User: The target is the bacterial molybdopterin synthase sulfur carrier subunit.

Target sequence: MPSHRVLLFATLRDLAGQESVNVHLPAEATVGQLRRALAEQYPALTPYLDTAIIAVNHAFTTDDTPIHPEDEIAAFPPVSGG

Starting nanobody, numbered sequentially along the chain: QVQLQESGGGLVQAGGSLRLSCAASGRTDSISNYGWFRQAPGTEREFVAAINARDGDTYYADSVKGRFTISIDKAKNTVYLQMNSLKPEDTAVYYCAALTLYSPRHMQLYWGQGTQVTVSS

The predicted pose of the binder on its target:
Amino acid sequence: MPSHRVLLFATLRDLAGQESVNVHLPAEATVGQLRRALAEQYPALTPYLDTAIIAVNHAFTTDDTPIHPEDEIAAFPPVSGG
Amino acid sequence: QVQLQESGGGLVQAGGSLRLSCAASGRTDSISNYGWFRQAPGTEREFVAAINARDGDTYYADSVKGRFTISIDKAKNTVYLQMNSLKPEDTAVYYCAALTLYSPRHMQLYWGQGTQVTVSS
């Protein structure tokens, strides 16, 4: 399976202990599948993954948004207030 | 380096309309995407709408399609959310969000303080 690189920010980066992770998914997958695969392959991130803000190629997404191996994917934890 | 200030929230009867504004300041030339999210008490913040800052392409959560319109006034660095046909289920604090791209692999997510929208039956 192709590897999708996910940049991690803030608390997600701290929990993973690294700036990015590689997630194994089919070449034609969705953001929703990415969330599930992140939880399975990096369990330390699980507390934040359901609510994480996932950006693909510098745009906000929904869970139905398609992703590809060369996409720039970023994950941010949600924040309360400002 | 980016600040976002929402306005336009308030109390409105079901079926009514409101327009939210989000004024961006700071390094606004670095913003690639604006979005609106909302959060009701006891729930997680959820996506509502987004607009690409360069080409103006828009997209929406299914729950608001056909009722809400996101737009941008680039000269004012202001993003709007026109909310029509409001339902009690739309009651939430609405947050403006901005994604910036400062350099390859250097992105930041900024949030406003939020503006309350309350829809009464």
């Amino acid at each position: 399976m192709p590897s999708h690189r996910v940049l991690l920010f803030a608390t997600l980066r701290d929990l993973a202990g690294q700036e990015s992770v590689n997630v194994h998914l089919p070449a034609e997958a969705t953001v929703g599948q990415l969330r599930r695969a992140l939880a399975e392959q990096y369990p330390a991130l699980t507390p934040y993954l359901d609510t994480a803000i996932i950006a693909v190629n510098h745009a906000f997404t929904t869970d139905d948004t398609p992703i590809h191996p060369e996409d720039e994917i970023a994950a941010f934890p949600p924040v309360s207030g400002g | 380096q980016v600040q976002l200030q929402e306005s336009g929230g308030g109390l409105v009867q079901a079926g009514g309309s409101l327009r939210l504004s989000c004024a961006a300041s700071g390094r606004t030339d670095s913003i690639s995407n604006y979005g609106w999210f909302r959060q009701a008490p006891g729930t997680e913040r959820e996506f509502v709408a987004a607009i690409n800052a360069r080409d103006g392409d828009t997209y929406y959560a299914d729950s608001v399609k056909g009722r809400f319109t996101i737009s941008i006034d680039k000269a004012k660095n202001t993003v709007y959310l026109q909310m029509n046909s409001l339902k009690p289920e739309d009651t939430a604090v609405y947050y403006c969000a901005a994604l910036t791209l400062y350099s390859p692999r250097h992105m930041q997510l900024y949030w406003g303080q939020g503006t309350q929208v309350t829809v009464s039956s």

All structures and binding outcomes here are computed, not measured.

Is binding predicted to survive L99V+M107F intact?

Reply: No, it is predicted to weaken, so the starting design remains the incumbent. In the binder's CDR3, L99 lies against target H58, A59, F60 and F76, while the shorter valine reaches only H58 and F60. F107 adds target L7 and F76 to the methionine's contacts. The lost reach at 99 may outweigh that gain, but the swaps are not separated.

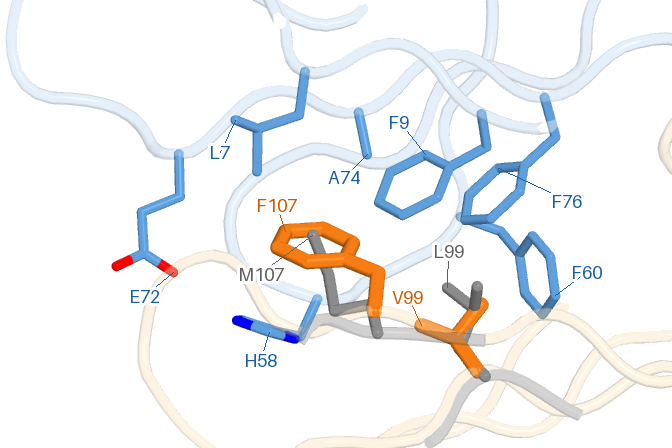
L99V+M107F beside target F9, H58, F60 and F76, with old side chains gray, new ones orange and target residues blue. Throughout, dashed lines are the polar contacts of just the one model drawn; only those that persist from model to model count as bonds in the text.

User: Report the expected binding outcome of N52R+L109I relative to the incumbent.

Reply: Likely improved, and both swaps carry forward. Position 52 in CDR2 has no stable target contact before or after. I109 keeps the leucine's hydrophobic partners, target I53, F60 and F76, and binder M107 gains contact with F76. A snugger CDR3 fit is plausible, though neither swap can take sole credit.

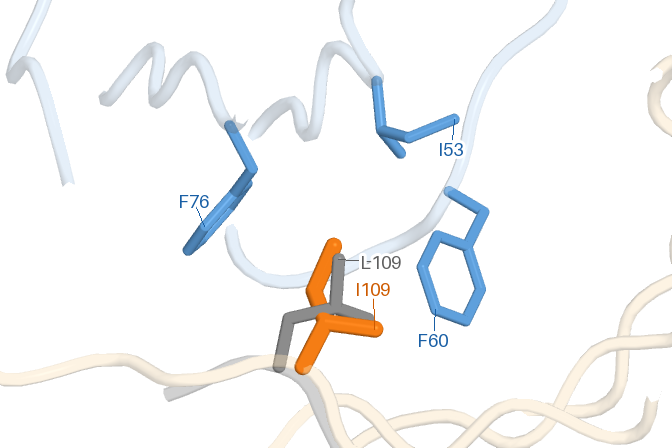
L109I beside target I53, F60 and F76.

User: Would the Y59F+L99H variant be expected to bind better or worse than the incumbent?

Reply: Far worse, by prediction, with no reliable placement on the target. Binder Y59 loses the hydroxyl that probably makes its hydrogen bond to the target F60 backbone, and a polar histidine replaces the leucine against target F60 and F76. Either could be responsible.

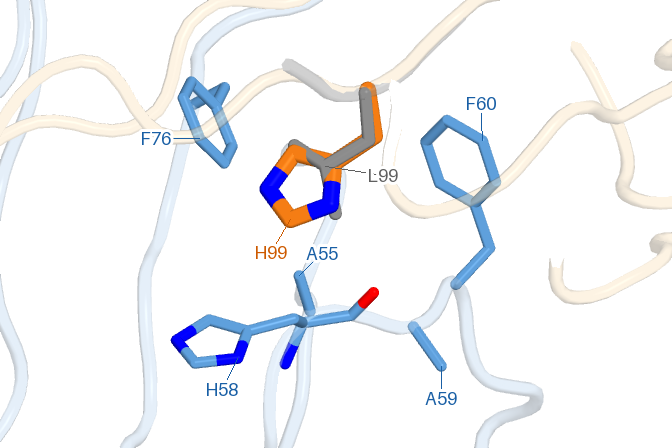
L99H laid onto the earlier design's pose, near target H58, F60 and F76.

User: Does predicted binding survive L99V+L101I intact?

Reply: No, it is expected to weaken sharply, and no convincing complex emerges. Both leucines touch target H58 in the incumbent, and L99 also reaches F60 and F76. Valine at 99 again accompanies a loss, suggesting that it is too short.

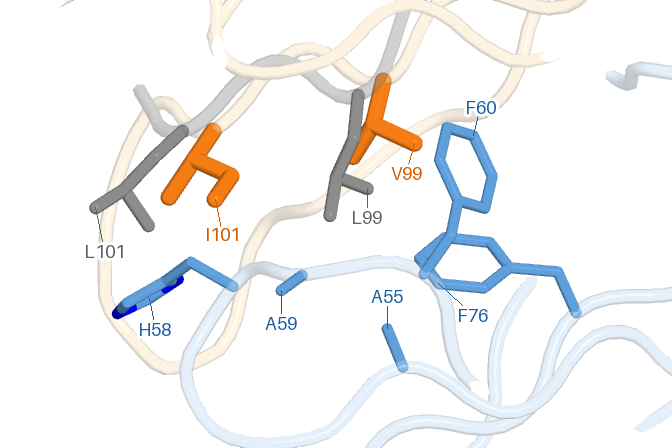
L99V+L101I near target H58, F60 and F76.

User: What is the expected outcome of I109N relative to the incumbent?

Reply: Binding is likely severely impaired, and the pose becomes uncertain. Binder I109 covers target I53, F60 and F76. Those nonpolar side chains offer an amide no good hydrogen-bond partner, which probably makes asparagine costly to bury.

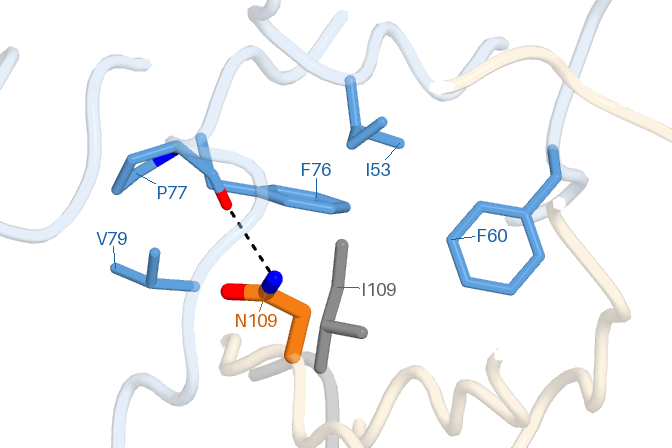
I109N near target I53, F60 and F76.

User: Would the N33E variant be predicted to bind better or worse?

Reply: Worse than the incumbent, in the prediction. This CDR1 position still touches target A59 and F60 and hydrogen-bonds to the F60 backbone, but binder A50 loses its contact with F60. A longer, charged side chain may be awkward beside that ring.

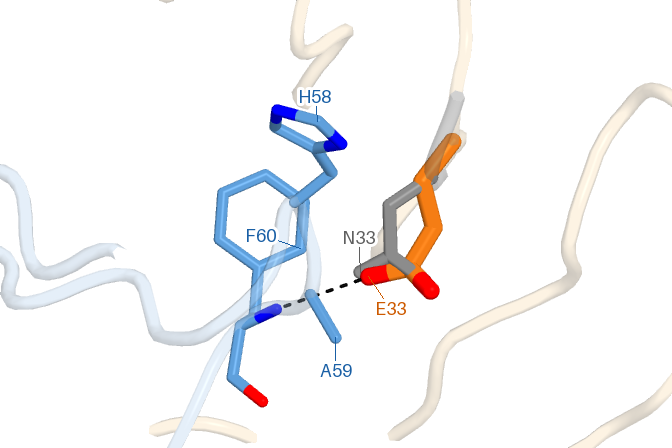
N33E beside target H58, A59 and F60.

User: Is binding expected to survive N33K+Y59R intact?

Reply: No, predicted binding falls steeply, leaving no trustworthy pose. Binder N33 and Y59 both rest on target F60 and hydrogen-bond to its backbone. Long, positive side chains may disrupt that arrangement, though their separate effects are unknown.

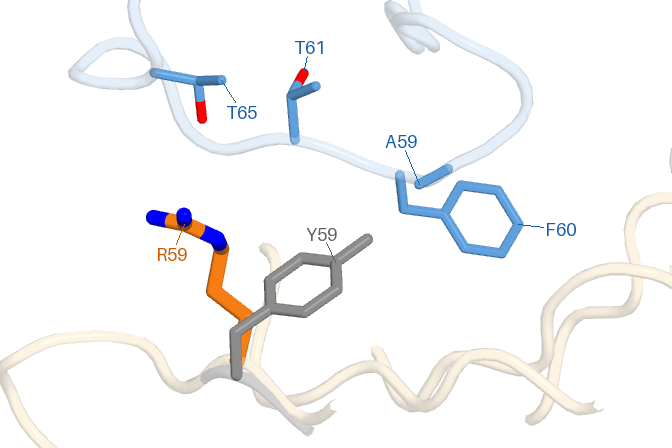
Y59R laid onto the earlier design's pose, near target A59, F60 and T61.

User: Report the expected binding outcome of L101T+P104R.

Reply: Likely comparable to the incumbent, which stays. T101 keeps the contact with target H58 and adds a hydrogen bond to it. Where P104 grazes target L7 and E72, arginine lies against E72 but also approaches the positive target R5. Gains and repulsion may cancel.

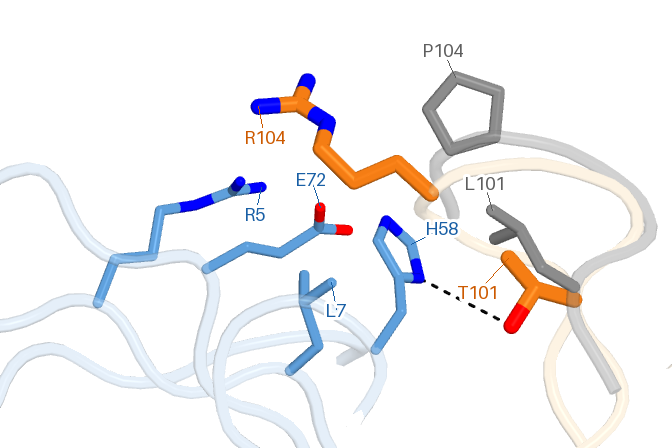
L101T+P104R near target R5, L7, H58 and E72.

User: Would L101I alone be expected to bind better or worse?

Reply: Better, by prediction, and it becomes the incumbent. Both side chains rest on target H58, and binder M107 loses contact with target A74, so the contacts do not explain the gain. The result does point to L99V as the likely liability in L99V+L101I.

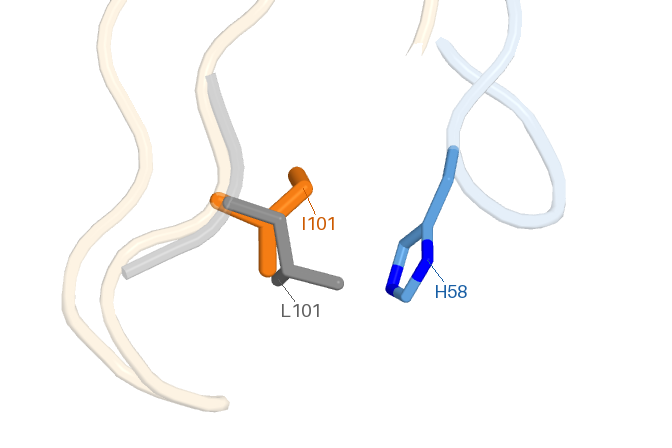
L101I beside target H58.

User: Does modelled binding survive N33A+T100A intact?

Reply: Yes, and it is predicted to improve, so both swaps are kept. A33 touches target A59 but gives up the asparagine's packing and hydrogen bond with F60. Position 100 has no lasting contact either way. Binder R52 now hydrogen-bonds to the target N57 backbone and meets target A59, which binder L99 leaves, and binder Y59 reaches target T61. A smaller residue at 33 may let CDR2 settle closer, although T100A could contribute.

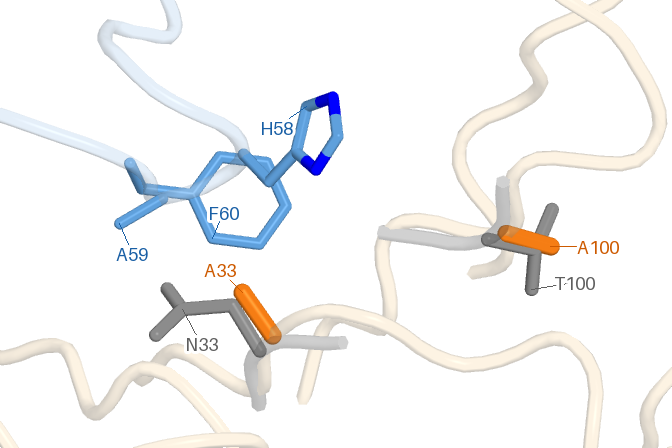
N33A+T100A near target H58, A59 and F60.

User: Give the expected binding outcome of Y34M+M107L relative to the incumbent.

Reply: Likely improved, making this variant the incumbent. Position 34 only brushes target F60 before and after, and L107 keeps the methionine's contacts with target F9 and F76. Binder R105 loses a backbone hydrogen bond to target R13 and nears target R5. These contacts do not explain the gain, though the less flexible leucine may suit the aromatic patch.

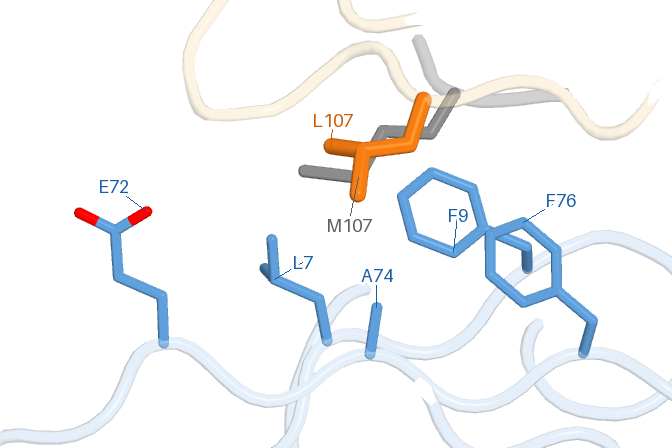
M107L near target L7, F9 and F76.

User: Would the L99F+Q108P variant be predicted to bind better or worse?

Reply: Far worse is the prediction. F99 keeps target H58, F60 and F76 and adds A55, while P108 loses the glutamine's faint touch on F76. Binder K65 also gains a salt bridge with target D64. Added contacts need not mean a better fit: the ring may crowd the site, or proline may distort CDR3.

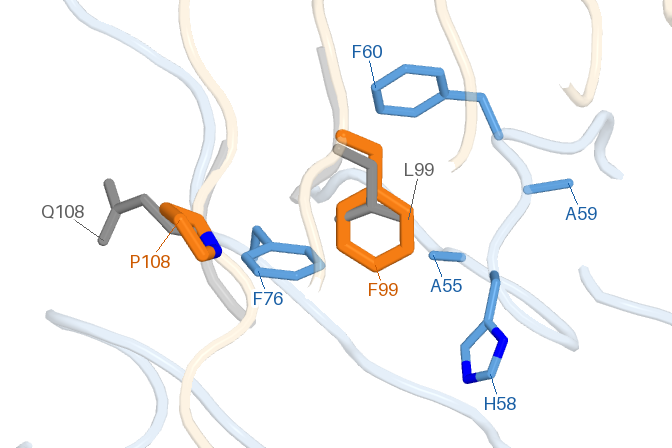
L99F+Q108P near target A55, H58, F60 and F76.

User: Is binding predicted to survive A97K intact?

Reply: No, it is expected to weaken greatly, with no dependable pose. The binder's small A97 sits directly against target F60, where there is probably neither room for lysine nor water for its charge.

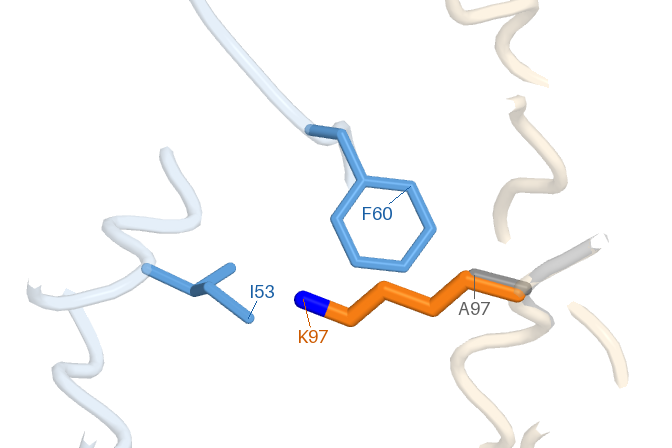
A97K laid onto the earlier design's pose, near target I53 and F60.

User: Report the expected binding outcome of R52N+Y59F.

Reply: Likely much impaired. N52 loses the arginine's hydrogen bond to the target N57 backbone and its contact with A59. F59 only skims target F60, whereas tyrosine lies against target A59 and T61. Both CDR2 positions lose their hold, so the cost may be shared.

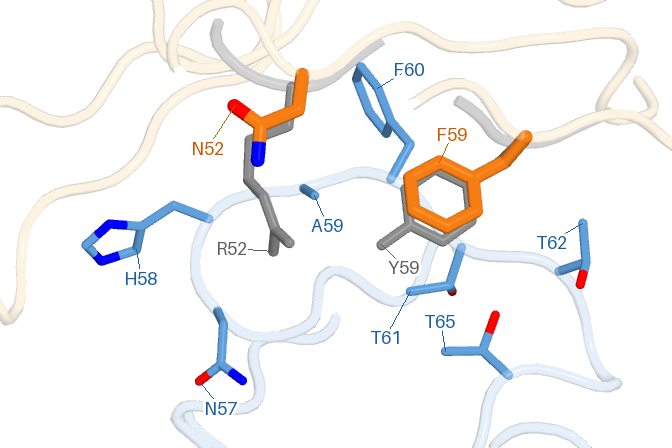
R52N+Y59F near target N57, A59, F60 and T61.

User: Would the Y59D+L99P variant be expected to bind better or worse?

Reply: Far worse, by prediction, and it cannot be placed with confidence. Aspartate replaces the ring against target A59 and T61 with a short, charged group. Proline removes the leucine's reach toward target H58, F60 and F76 and constrains the backbone. Either might suffice.

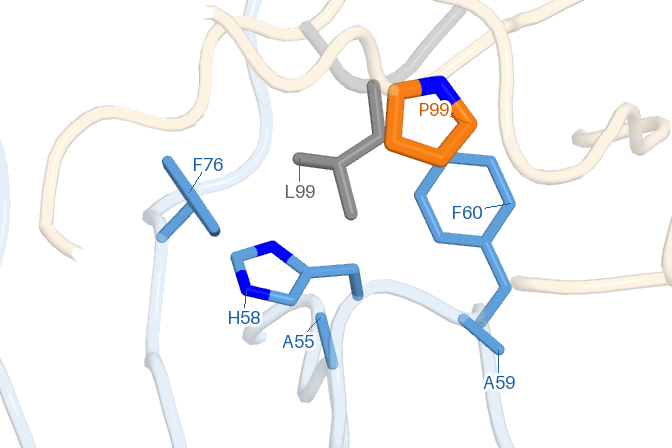
L99P near target H58, F60 and F76.

User: Does predicted binding survive R52I+R105E intact?

Reply: No, it is predicted to drop sharply. E105 gains a salt bridge with target R5 but faces the negative target E19, the arginine's former partner, so one repulsion replaces another. I52 still touches target A59 but loses the hydrogen bond to N57. Binder Y59 comes away from target A59 and T61, and binder R45 from target V79. The loosened CDR2 is a plausible cause, though not an isolated one.

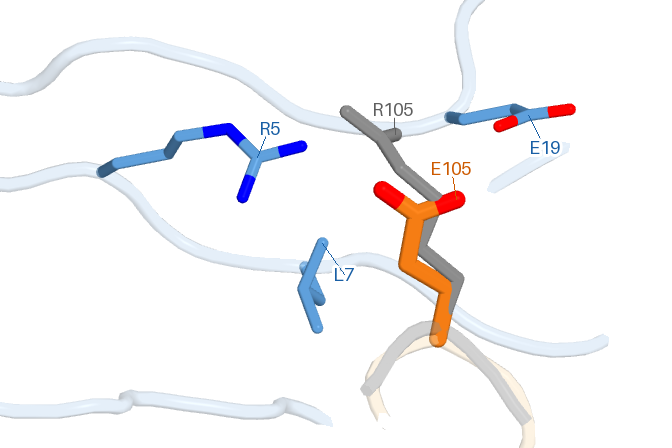
R105E near target R5, L7 and E19.

User: What is the expected binding outcome of L99H+H106R?

Reply: Likely heavily impaired. H99 retains target H58, F60 and F76 as neighbours, R106 loses a marginal contact with target F9, and binder Y59 leaves target T61. Both variants containing L99H fare badly, suggesting that a polar ring is a poor substitute for leucine here.

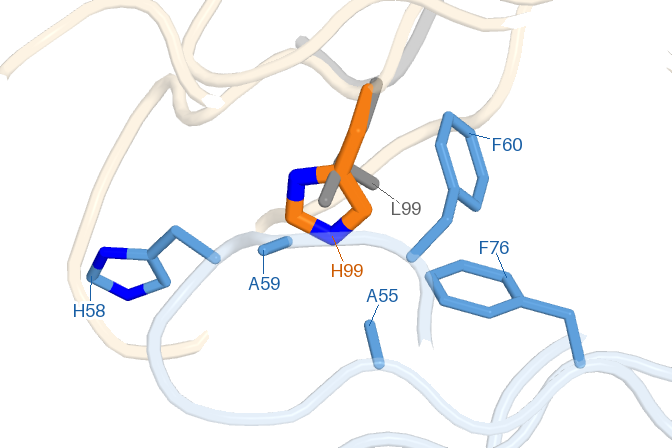
L99H beside target H58, F60 and F76.

User: Would the P104Y variant be predicted to bind better or worse?

Reply: Neither; predicted binding is about the same, and the incumbent stays. Proline just grazes target L7, and tyrosine only skims R5, L7 and E72. This position seems too peripheral to matter much.

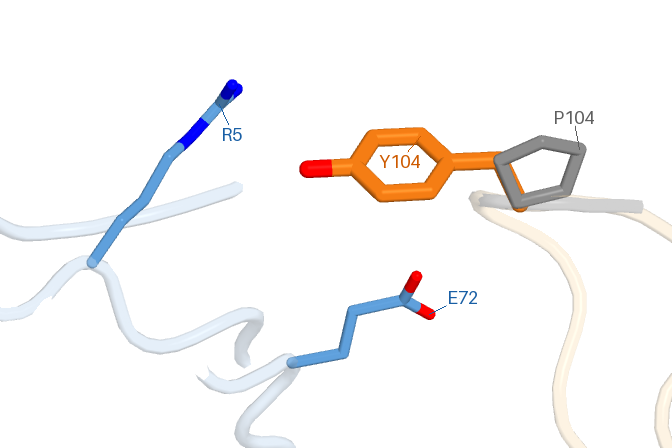
P104Y near target R5 and E72.

User: Is binding expected to survive R52P intact?

Reply: No, it is predicted to weaken. Proline loses both the hydrogen bond to the target N57 backbone and the contact with A59, while binder Y59 slips off target A59 and T61. This lone swap suggests that R52 both grips the target and helps position Y59, though proline may also reshape the loop.

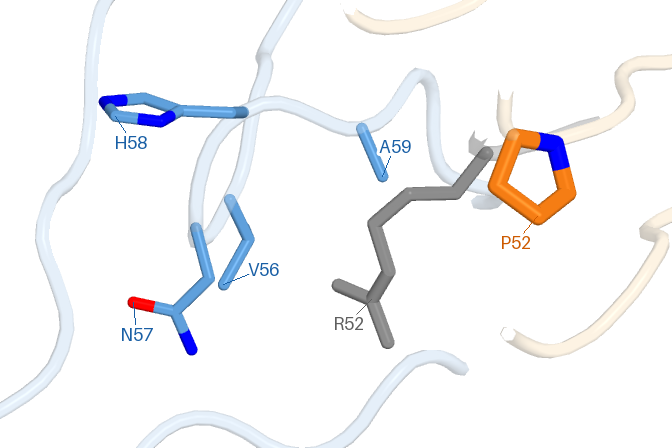
R52P near target N57, H58 and A59.

User: Which design comes out best overall, and what does this target want from a binder?

Reply: The best design carries N33A+Y34M+N52R+T100A+L101I+M107L+L109I. It is predicted to bind far better than the start, with a confidently modelled interface.

Final sequence: QVQLQESGGGLVQAGGSLRLSCAASGRTDSISAMGWFRQAPGTEREFVAAIRARDGDTYYADSVKGRFTISIDKAKNTVYLQMNSLKPEDTAVYYCAALAIYSPRHLQIYWGQGTQVTVSS

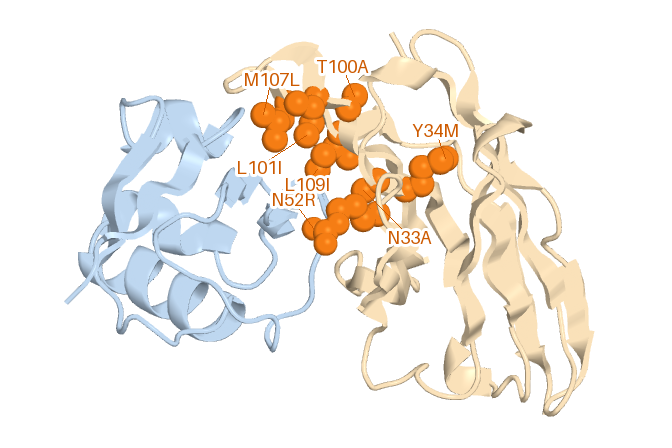
The whole final complex, with the target pale blue, the binder pale orange and side chains that differ from the start as orange spheres.

The predictions favor nonpolar cover of the right size for target F9, I53, F60 and F76. On the binder, that means a small alanine at 97, leucine at 99 and aliphatic residues at 107 and 109, supported by framework F37 and W111. Isoleucine at 101 is preferred to leucine against target H58.

Along the target loop from N57 to T61, they favor binder R52 for its hydrogen bond to the backbone, together with Y59 and a small residue at 33, although the evidence for those last two comes mostly from paired swaps. Binder position 104 appears tolerant.

The predictions argue against lysine at 97, asparagine at 109, charge at 33 and giving up R52. Every variant that replaces L99 also fares worse, always alongside another swap, so leucine is the safest choice there.